How does a protein grip a surface made of β-strands, loops and exposed hydrophobic side chains? Nonpolar groups gain from being covered, while backbone amides and charged side chains need new partners if they lose their water. This is the problem posed by the CUB domain of the pig carbohydrate-binding protein AWN, and our binder is a 117-residue nanobody. Every structure and change in binding described here is a computational prediction, not an observation.

Target sequence: CGGVLRDPPGKIFNSDGPQKDCVWTIKVKPHFHVVLAIPPLNLSCGKEYVELLDGPPGSEIIGKICGGISLVFRSSSNIATIKYLRTSGQRASPFHIYYYAD

Starting nanobody: EVQLVESGGGLVQPGRSLTLSCAASGFNFIRSSMGWYRQAPGKQRELVAAIYRTATFYADSVKGRFTISRDNAKNSIYLQMNSLRPEDTALYYCAASELGGSLKNYWGQGTQVTVSS

Modelled complex:
């Protein structure tokens, strides 16, 4: 799971696997911005969540998501990062997040 | 107190236009992803359009006909609905996801749009 994604538009898929943490970094061409369309996630709140970062790994966390409504986000630079985290023993819930260049 | 107040719904003929407004208060509007959803009788609520800063997203069924916009000075979003069809008849909801360490989601009460002859 995870990796660097450079060819928008596309989708991020989450599925169960050996890793507890998955990190997707979306990088688009300079002067373009990453747009994320996040459908309602059906995660086990308190046990798994998605962190949305405006930039590369280590950047400011601008949202922790386990459920809710659809949202769209546009990065301030040409990079955005999505981190999926879960507690030990928690099976990963499947989800999709769409990404585009803008 | 958080409020999302929709307005601008009504009865219109097919092919005509309508503009919905949503006035927001009680949360950080600028840091929020905002959107319009709709629910027709017997159907599930579906996303129509969303906006965050300048980025927009539209459901395929409304692309090219509907436009979402925002006015930060008025803490408001709008939905311009052109070329209306009977299939667009629904209760339209304004919604917000306030970004931060912990996401907070808010819903309006809805405004009815009816498209018929």
């Amino acid at each position: 799971c995870g990796g660097v994604l450079r060819d928008p538009p596309g989708k991020i898929f989450n599925s169960d696997g050996p890793q507890k943490d998955c990190v997707w970094t979306i990088k688009v061409k300079p002067h373009f911005h990453v747009v994320l369309a996040i459908p309602p996630l059906n995660l086990s709140c308190g046990k798994e969540y998605v962190e949305l970062l405006d930039g590369p790994p280590g950047s400011e966390i601008i949202g922790k998501i386990c459920g809710g409504i659809s949202l769209v986000f546009r990065s301030s630079s040409n990079i955005a990062t999505i981190k999926y985290l879960r507690t030990s023993g928690q099976r990963a819930s499947p989800f999709h997040i769409y990404y585009y260049a803008d | 107190e958080v409020q999302l107040v929709e307005s601008g719904g009504g009865l219109v003929q097919p092919g005509r236009s309508l503009t919905l407004s949503c006035a927001a208060s009680g949360f950080n509007f600028i840091r929020s992803s905002m959107g319009w959803y709709r629910q027709a009788p017997g159907k599930q609520r579906e996303l129509v359009a969303a906006i965050y800063r300048t980025a927009t997203f539209y459901a395929d069924s409304v692309k090219g006909r509907f436009t979402i916009s925002r006015d930060n000075a008025k803490n408001s979003i709008y939905l311009q609905m052109n070329s209306l069809r009977p299939e667009d008849t629904a209760l339209y909801y304004c919604a917000a996801s306030e970004l931060g360490g912990s996401l907070k989601n808010y819903w309006g009460q809805g405004t009815q749009v009816t498209v018929s002859s």

Numbering is sequential along each chain and follows no antibody scheme. Each mutant is made from the incumbent, the best design so far, and replaces it only if predicted to bind better. Mutations are always in the binder.

## Mutant 1: S33D and G100L

Ser33 in CDR1 rests on target Leu71 and hydrogen-bonds to the backbone of Val72. Gly100 in CDR3 pairs its backbone with target Ile62 and Gly63. For predicted binding, S33D with G100L is very harmful. No reliable pose emerges. A charge or added bulk might disturb the backbone bonds, but we cannot separate the mutations.

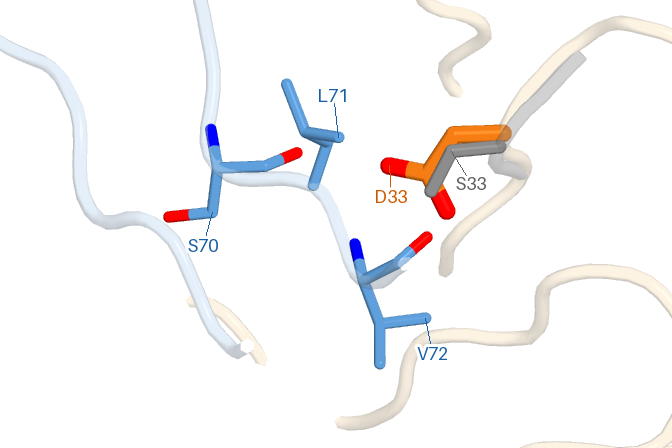
S33D laid onto the earlier pose, with the old side chain gray, the new one orange and target Ser70, Leu71 and Val72 blue. Dashes in these pictures mark polar contacts in a single prediction; the text counts only contacts that most of the models share.

## Mutant 2: Y52L

Tyr52 in CDR2 lies across target Val72, Phe73 and Arg74. The expected effect of Y52L on affinity is strongly detrimental. The mutant cannot be placed with confidence, though leucine plausibly lacks the ring's reach.

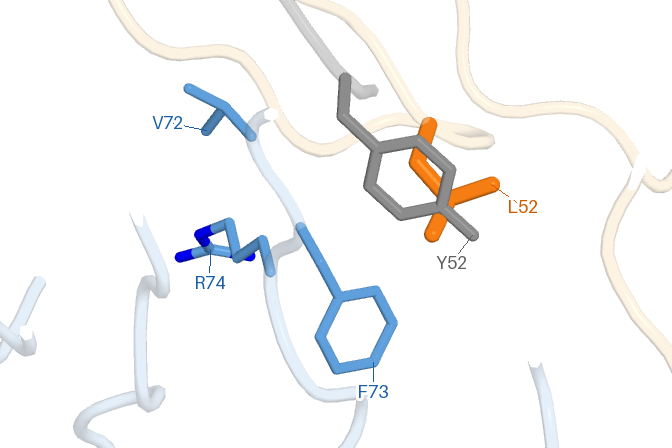
Y52L beside target Val72, Phe73 and Arg74.

## Mutant 3: I51L and Y52F

Y52F removes the hydroxyl from that ring, while I51L alters a neighbour that only grazes target Val72. Computed affinity stands far below that of the incumbent. The binding geometry is uncertain, and either mutation could be responsible.

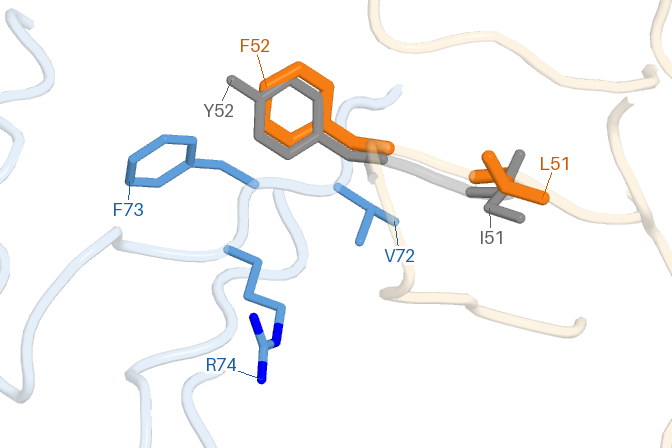
Y52F and I51L with target Val72, Phe73 and Arg74.

## Mutant 4: Y52F and E98V

Now Y52F accompanies E98V, at a CDR3 position with no lasting target contact. This mutant is predicted to bind less tightly than the incumbent. Again there is no dependable pose. Both Phe52 mutants lose ground, which suggests a role for the hydroxyl, although neither isolates it.

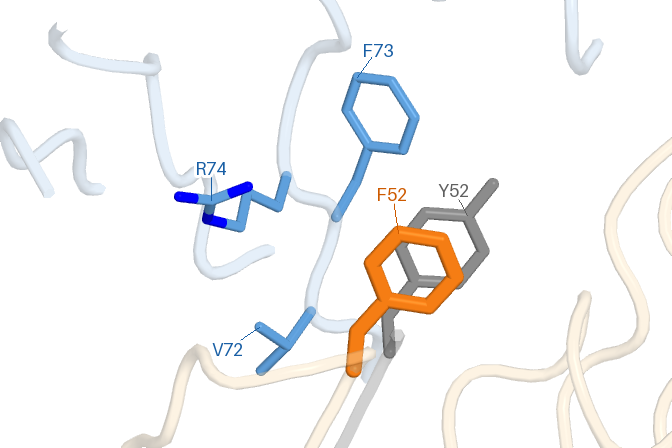
Y52F near target Val72, Phe73 and Arg74.

## Mutant 5: L99H

Leu99 in CDR3 sits against target Leu71 and Phe73. For modelled binding, L99H is harmful. The new contacts are unresolved, but a polar imidazole is probably a poor match for these hydrophobic neighbours.

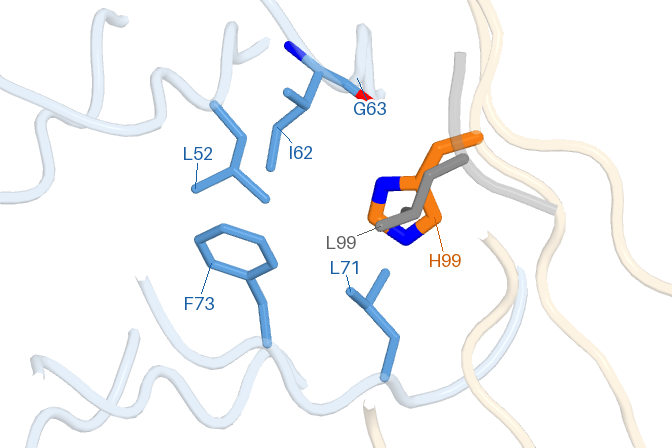
L99H laid onto the earlier pose, among target Leu52, Ile62, Leu71 and Phe73.

## Mutant 6: Y52I

Y52I puts a β-branched side chain where tyrosine covers target Val72, Phe73 and Arg74. The predicted effect on affinity is severely detrimental. No trustworthy pose results, but as with leucine, hydrophobicity alone seems insufficient here.

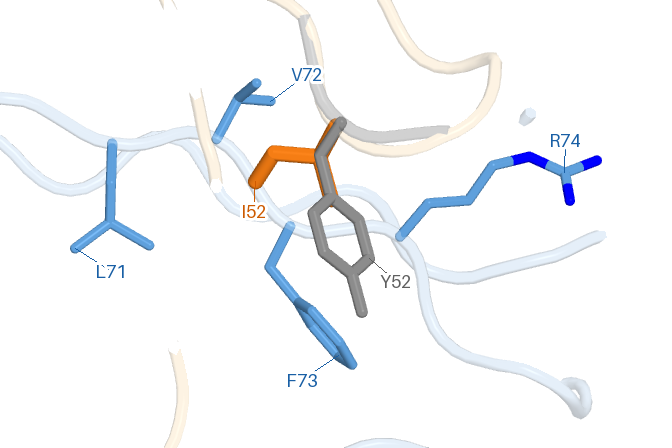
Y52I superimposed on the earlier pose, with target Leu71 through Arg74.

## Mutant 7: S102W

Ser102 in CDR3 makes no persistent contact with the target. Computed affinity after S102W stands far above that of the incumbent. The indole lies against target Tyr49, Lys64 and Cys66, probably burying surface that serine cannot reach. Binder Leu103 also gains a backbone hydrogen bond to target Lys64 and contact with Leu71, while binder Tyr37 stops packing against target Ser70. This mutant becomes the incumbent.

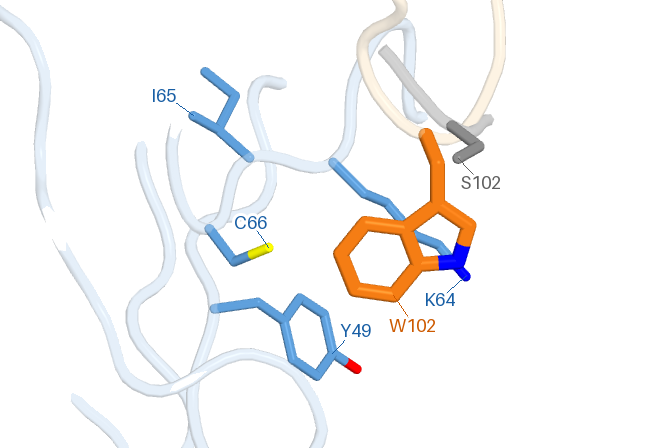
S102W with target Tyr49, Lys64, Ile65 and Cys66.

## Mutant 8: L103V

Besides that backbone bond, Leu103 touches target Ile65 and Leu71. The L103V mutant is expected to bind more tightly than the incumbent. Valine keeps these interactions and adds target Gly63. Elsewhere, binder Phe57 and Asn105 reach target Val72 and Ile69, respectively. β-Branching favors an extended backbone, which may steady the pairing with the target strand. L103V is carried forward.

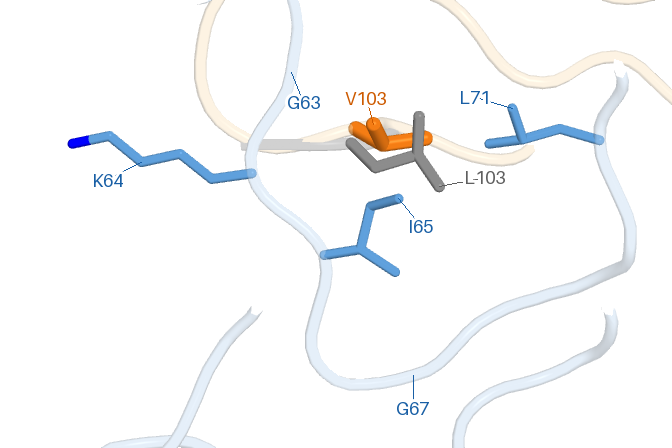
L103V against target Gly63, Lys64, Ile65 and Leu71.

## Mutant 9: A95V and L99R

Ala95 only brushes target Ile69, and Leu99 now contacts target Ile62 and Phe73. For predicted binding, A95V with L99R is very harmful. Val95 engages target Ile69 and Leu71, but Arg99 loses Phe73. The hydrogen bond from binder Thr54 to target Arg74 also goes. A charge among hydrophobic residues is a likely cause, though A95V may contribute.

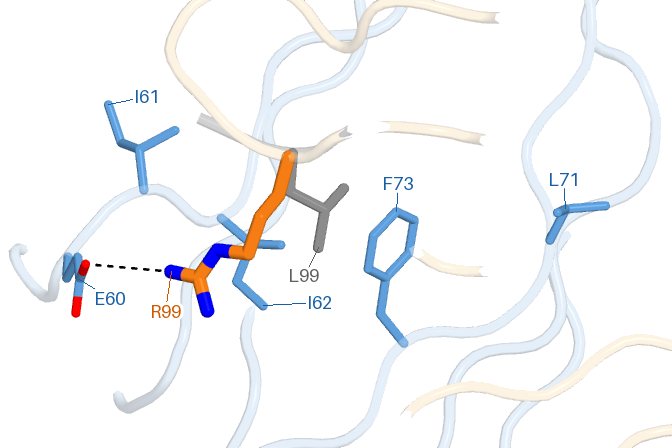
L99R near target Glu60, Ile62, Leu71 and Phe73.

## Mutant 10: W102Y

In the incumbent, Trp102 covers target Tyr49, Lys64, Ile65 and Cys66. The computed effect of W102Y on affinity is strongly detrimental. Tyrosine retains only Lys64, so a single ring appears too small to span this patch.

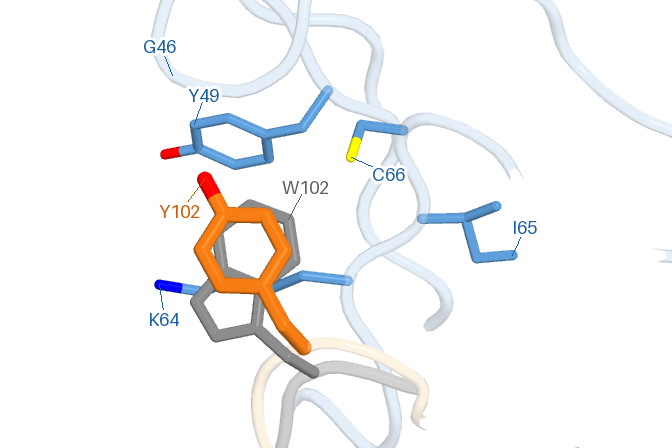
W102Y beside target Tyr49, Lys64, Ile65 and Cys66.

## Mutant 11: W102D

W102D exchanges the same indole for a carboxylate near target Lys64. Predicted affinity stands far below that of the incumbent. Aspartate hardly reaches the lysine. An opposite charge nearby seems no substitute for broad packing.

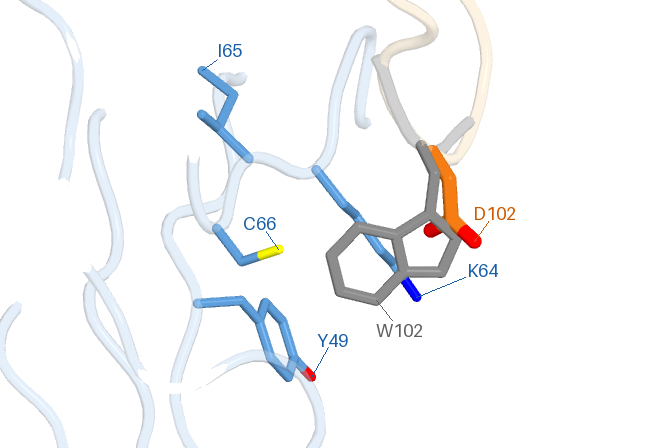
W102D with target Tyr49, Lys64, Ile65 and Cys66.

## Mutant 12: L99W

L99W enlarges the side chain facing target Ile62 and Phe73. This mutant is expected to bind much less tightly than the incumbent. Tryptophan keeps those partners and adds target Leu52, Gly63, Ile65 and Leu71, but binder Ser33 and Asn105 lose their packing against target Leu71 and Ile69, respectively. The indole may wedge the surfaces apart: more contacts at one position need not mean a better fit.

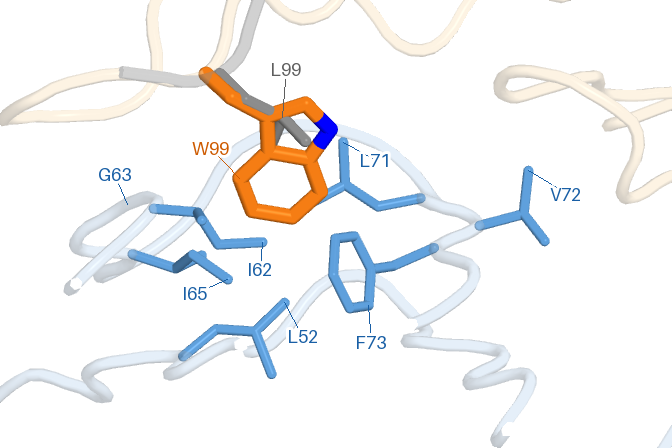
L99W among target Leu52, Ile62, Ile65, Leu71 and Phe73.

## Mutant 13: G100I and V103F

Gly100 bonds to the backbone of target Ile62. Val103 bonds to that of target Lys64 and touches Gly63, Ile65 and Leu71. For modelled binding, G100I with V103F is very harmful. Phe103 extends to target Leu52 and Ile62, but Ile100 loses the backbone bond, and binder Leu99 shifts from target Ile62 and Phe73 to Leu71. Crowding by either mutation could explain this.

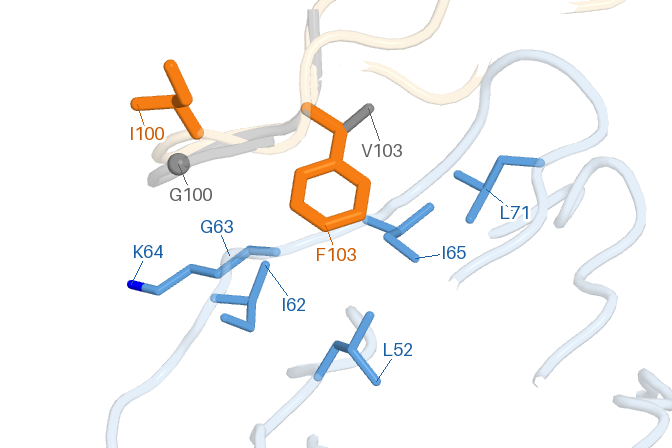
V103F and G100I with target Leu52, Ile62 through Ile65, and Leu71.

## Mutant 14: A55N

Ala55 in CDR2 nestles against target Val35 and Arg74. The expected effect of A55N on affinity is strongly detrimental. Contact with Val35 disappears, as does the hydrogen bond from binder Thr54 to Arg74. The larger, polar amide probably fits poorly where a methyl group sat.

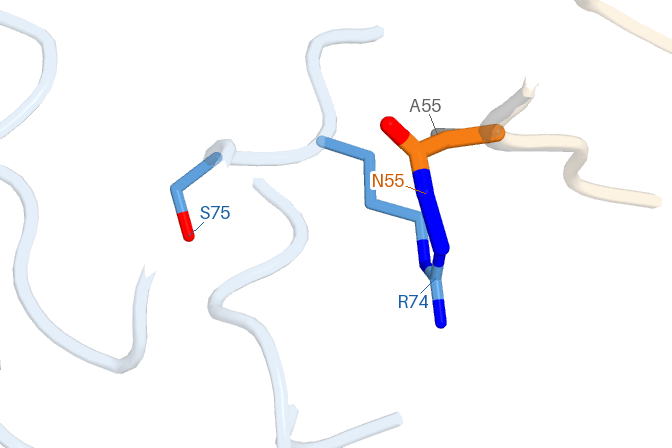
A55N beside target Arg74 and Ser75, with the old binder laid onto the new pose.

## Mutant 15: F57N and S97V

Phe57 in CDR2 contacts target Ala37 and Val72, while Ser97 in CDR3 touches target Leu71. Computed affinity after F57N and S97V stands above that of the incumbent. Asn57 keeps only Val72, Val97 covers target Ile69 as well as Leu71, and binder Val103 loses target Gly63. Extra hydrophobic burial by Val97 is plausible, but neither mutation is tested alone. Both are carried forward.

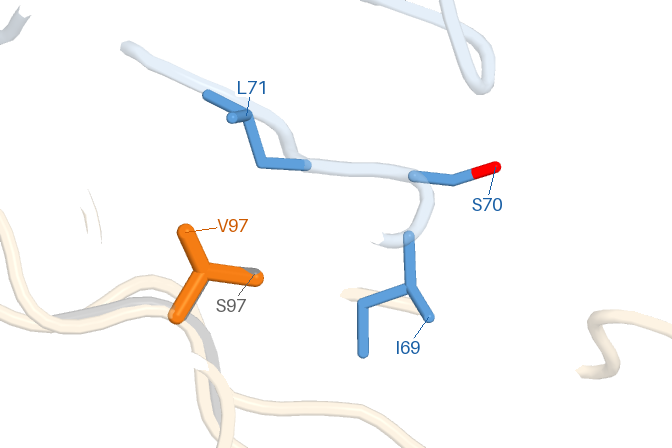
S97V against target Ile69, Ser70 and Leu71.

## Mutant 16: L99F

Leu99 still rests on target Ile62 and Phe73. The L99F mutant is predicted to bind about as tightly as the incumbent. Phenylalanine adds target Leu71, and binder Val103 regains target Gly63. The ring seems tolerated without net benefit, so leucine stays.

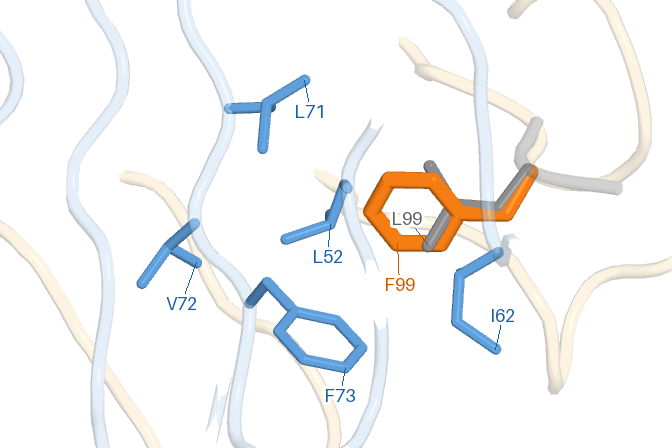
L99F among target Leu52, Ile62, Leu71 and Phe73.

## Mutant 17: A50R

Ala50 in CDR2 touches target Val72. For predicted binding, A50R is harmful. Arginine lies along target Ser70, Leu71 and Val72, hydrogen-bonding to Ser70 and the backbones of Ile38 and Leu71, while binder Asn57 loses Val72. The new bonds may not repay the cost of stripping water from a charge.

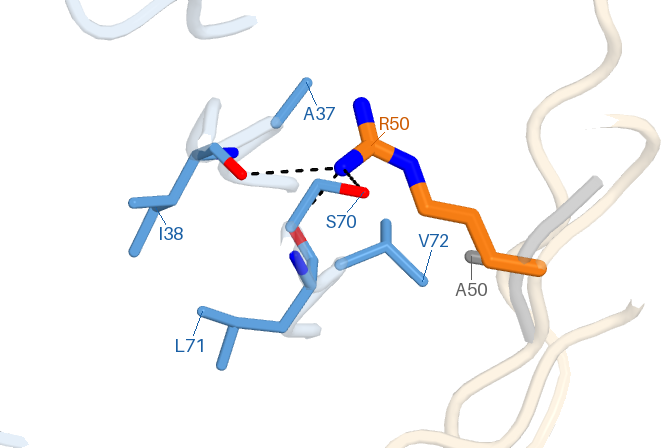
A50R with target Ile38, Ser70, Leu71 and Val72.

## Mutant 18: Y52L

Y52L is now made in the current incumbent, where Tyr52 still spans target Val72, Phe73 and Arg74. The computed effect on affinity is again strongly detrimental. This time the contacts can be read: leucine keeps Val72 and Phe73 but misses Arg74, supporting the inference that tyrosine's reach matters.

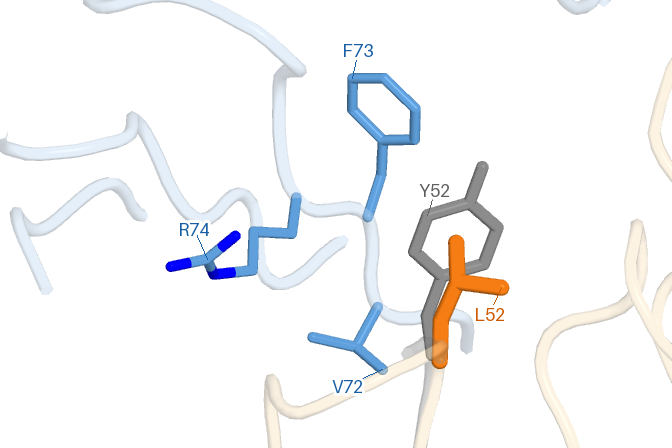
Y52L beside target Val72, Phe73 and Arg74.

## What the target asks of a binder

The best design carries F57N, S97V, S102W and L103V. It is predicted to bind far better than the start, and its interface is modelled with confidence.

Final sequence: EVQLVESGGGLVQPGRSLTLSCAASGFNFIRSSMGWYRQAPGKQRELVAAIYRTATNYADSVKGRFTISRDNAKNSIYLQMNSLRPEDTALYYCAAVELGGWVKNYWGQGTQVTVSS

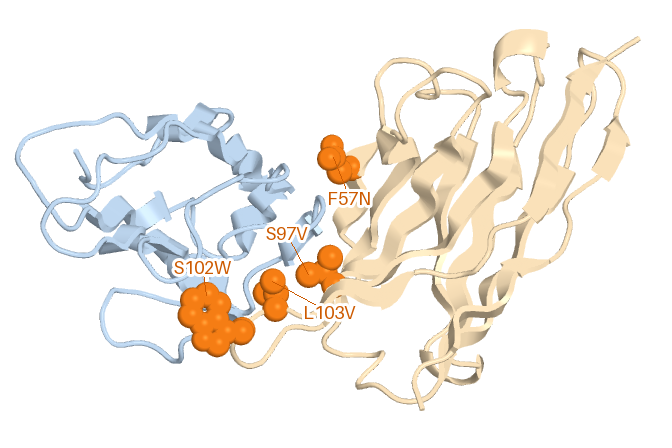
The final complex, with the target pale blue, the binder pale orange and side chains that differ from the start as orange spheres.

The predictions favor a CDR3 that pairs its backbone with target Ile62 and Lys64, through Gly100, Gly101 and Val103, and covers the surrounding surface. Tryptophan at 102 gives the largest gain, spanning target Tyr49, Lys64 and Cys66. Position 103 prefers valine to leucine, and position 99 suits leucine or phenylalanine against target Ile62 and Phe73. Val97 and Asn57 are supported only as a pair.

In CDR2, the predictions favor tyrosine at 52 across target Val72 to Arg74, with small alanines at 50 and 55 and a hydrogen bond from Thr54 to Arg74. Binder Ser33 and Tyr37 bond to the target backbone, while framework Leu47 and Trp107 cover target Ser70 and Ile69.

They argue against polar or charged replacements at 50, 55 and 99, aliphatic ones at 52, smaller ones at 102, and bulk that displaces neighbouring contacts. Side chains should fill the available space while leaving the backbone hydrogen bonds intact.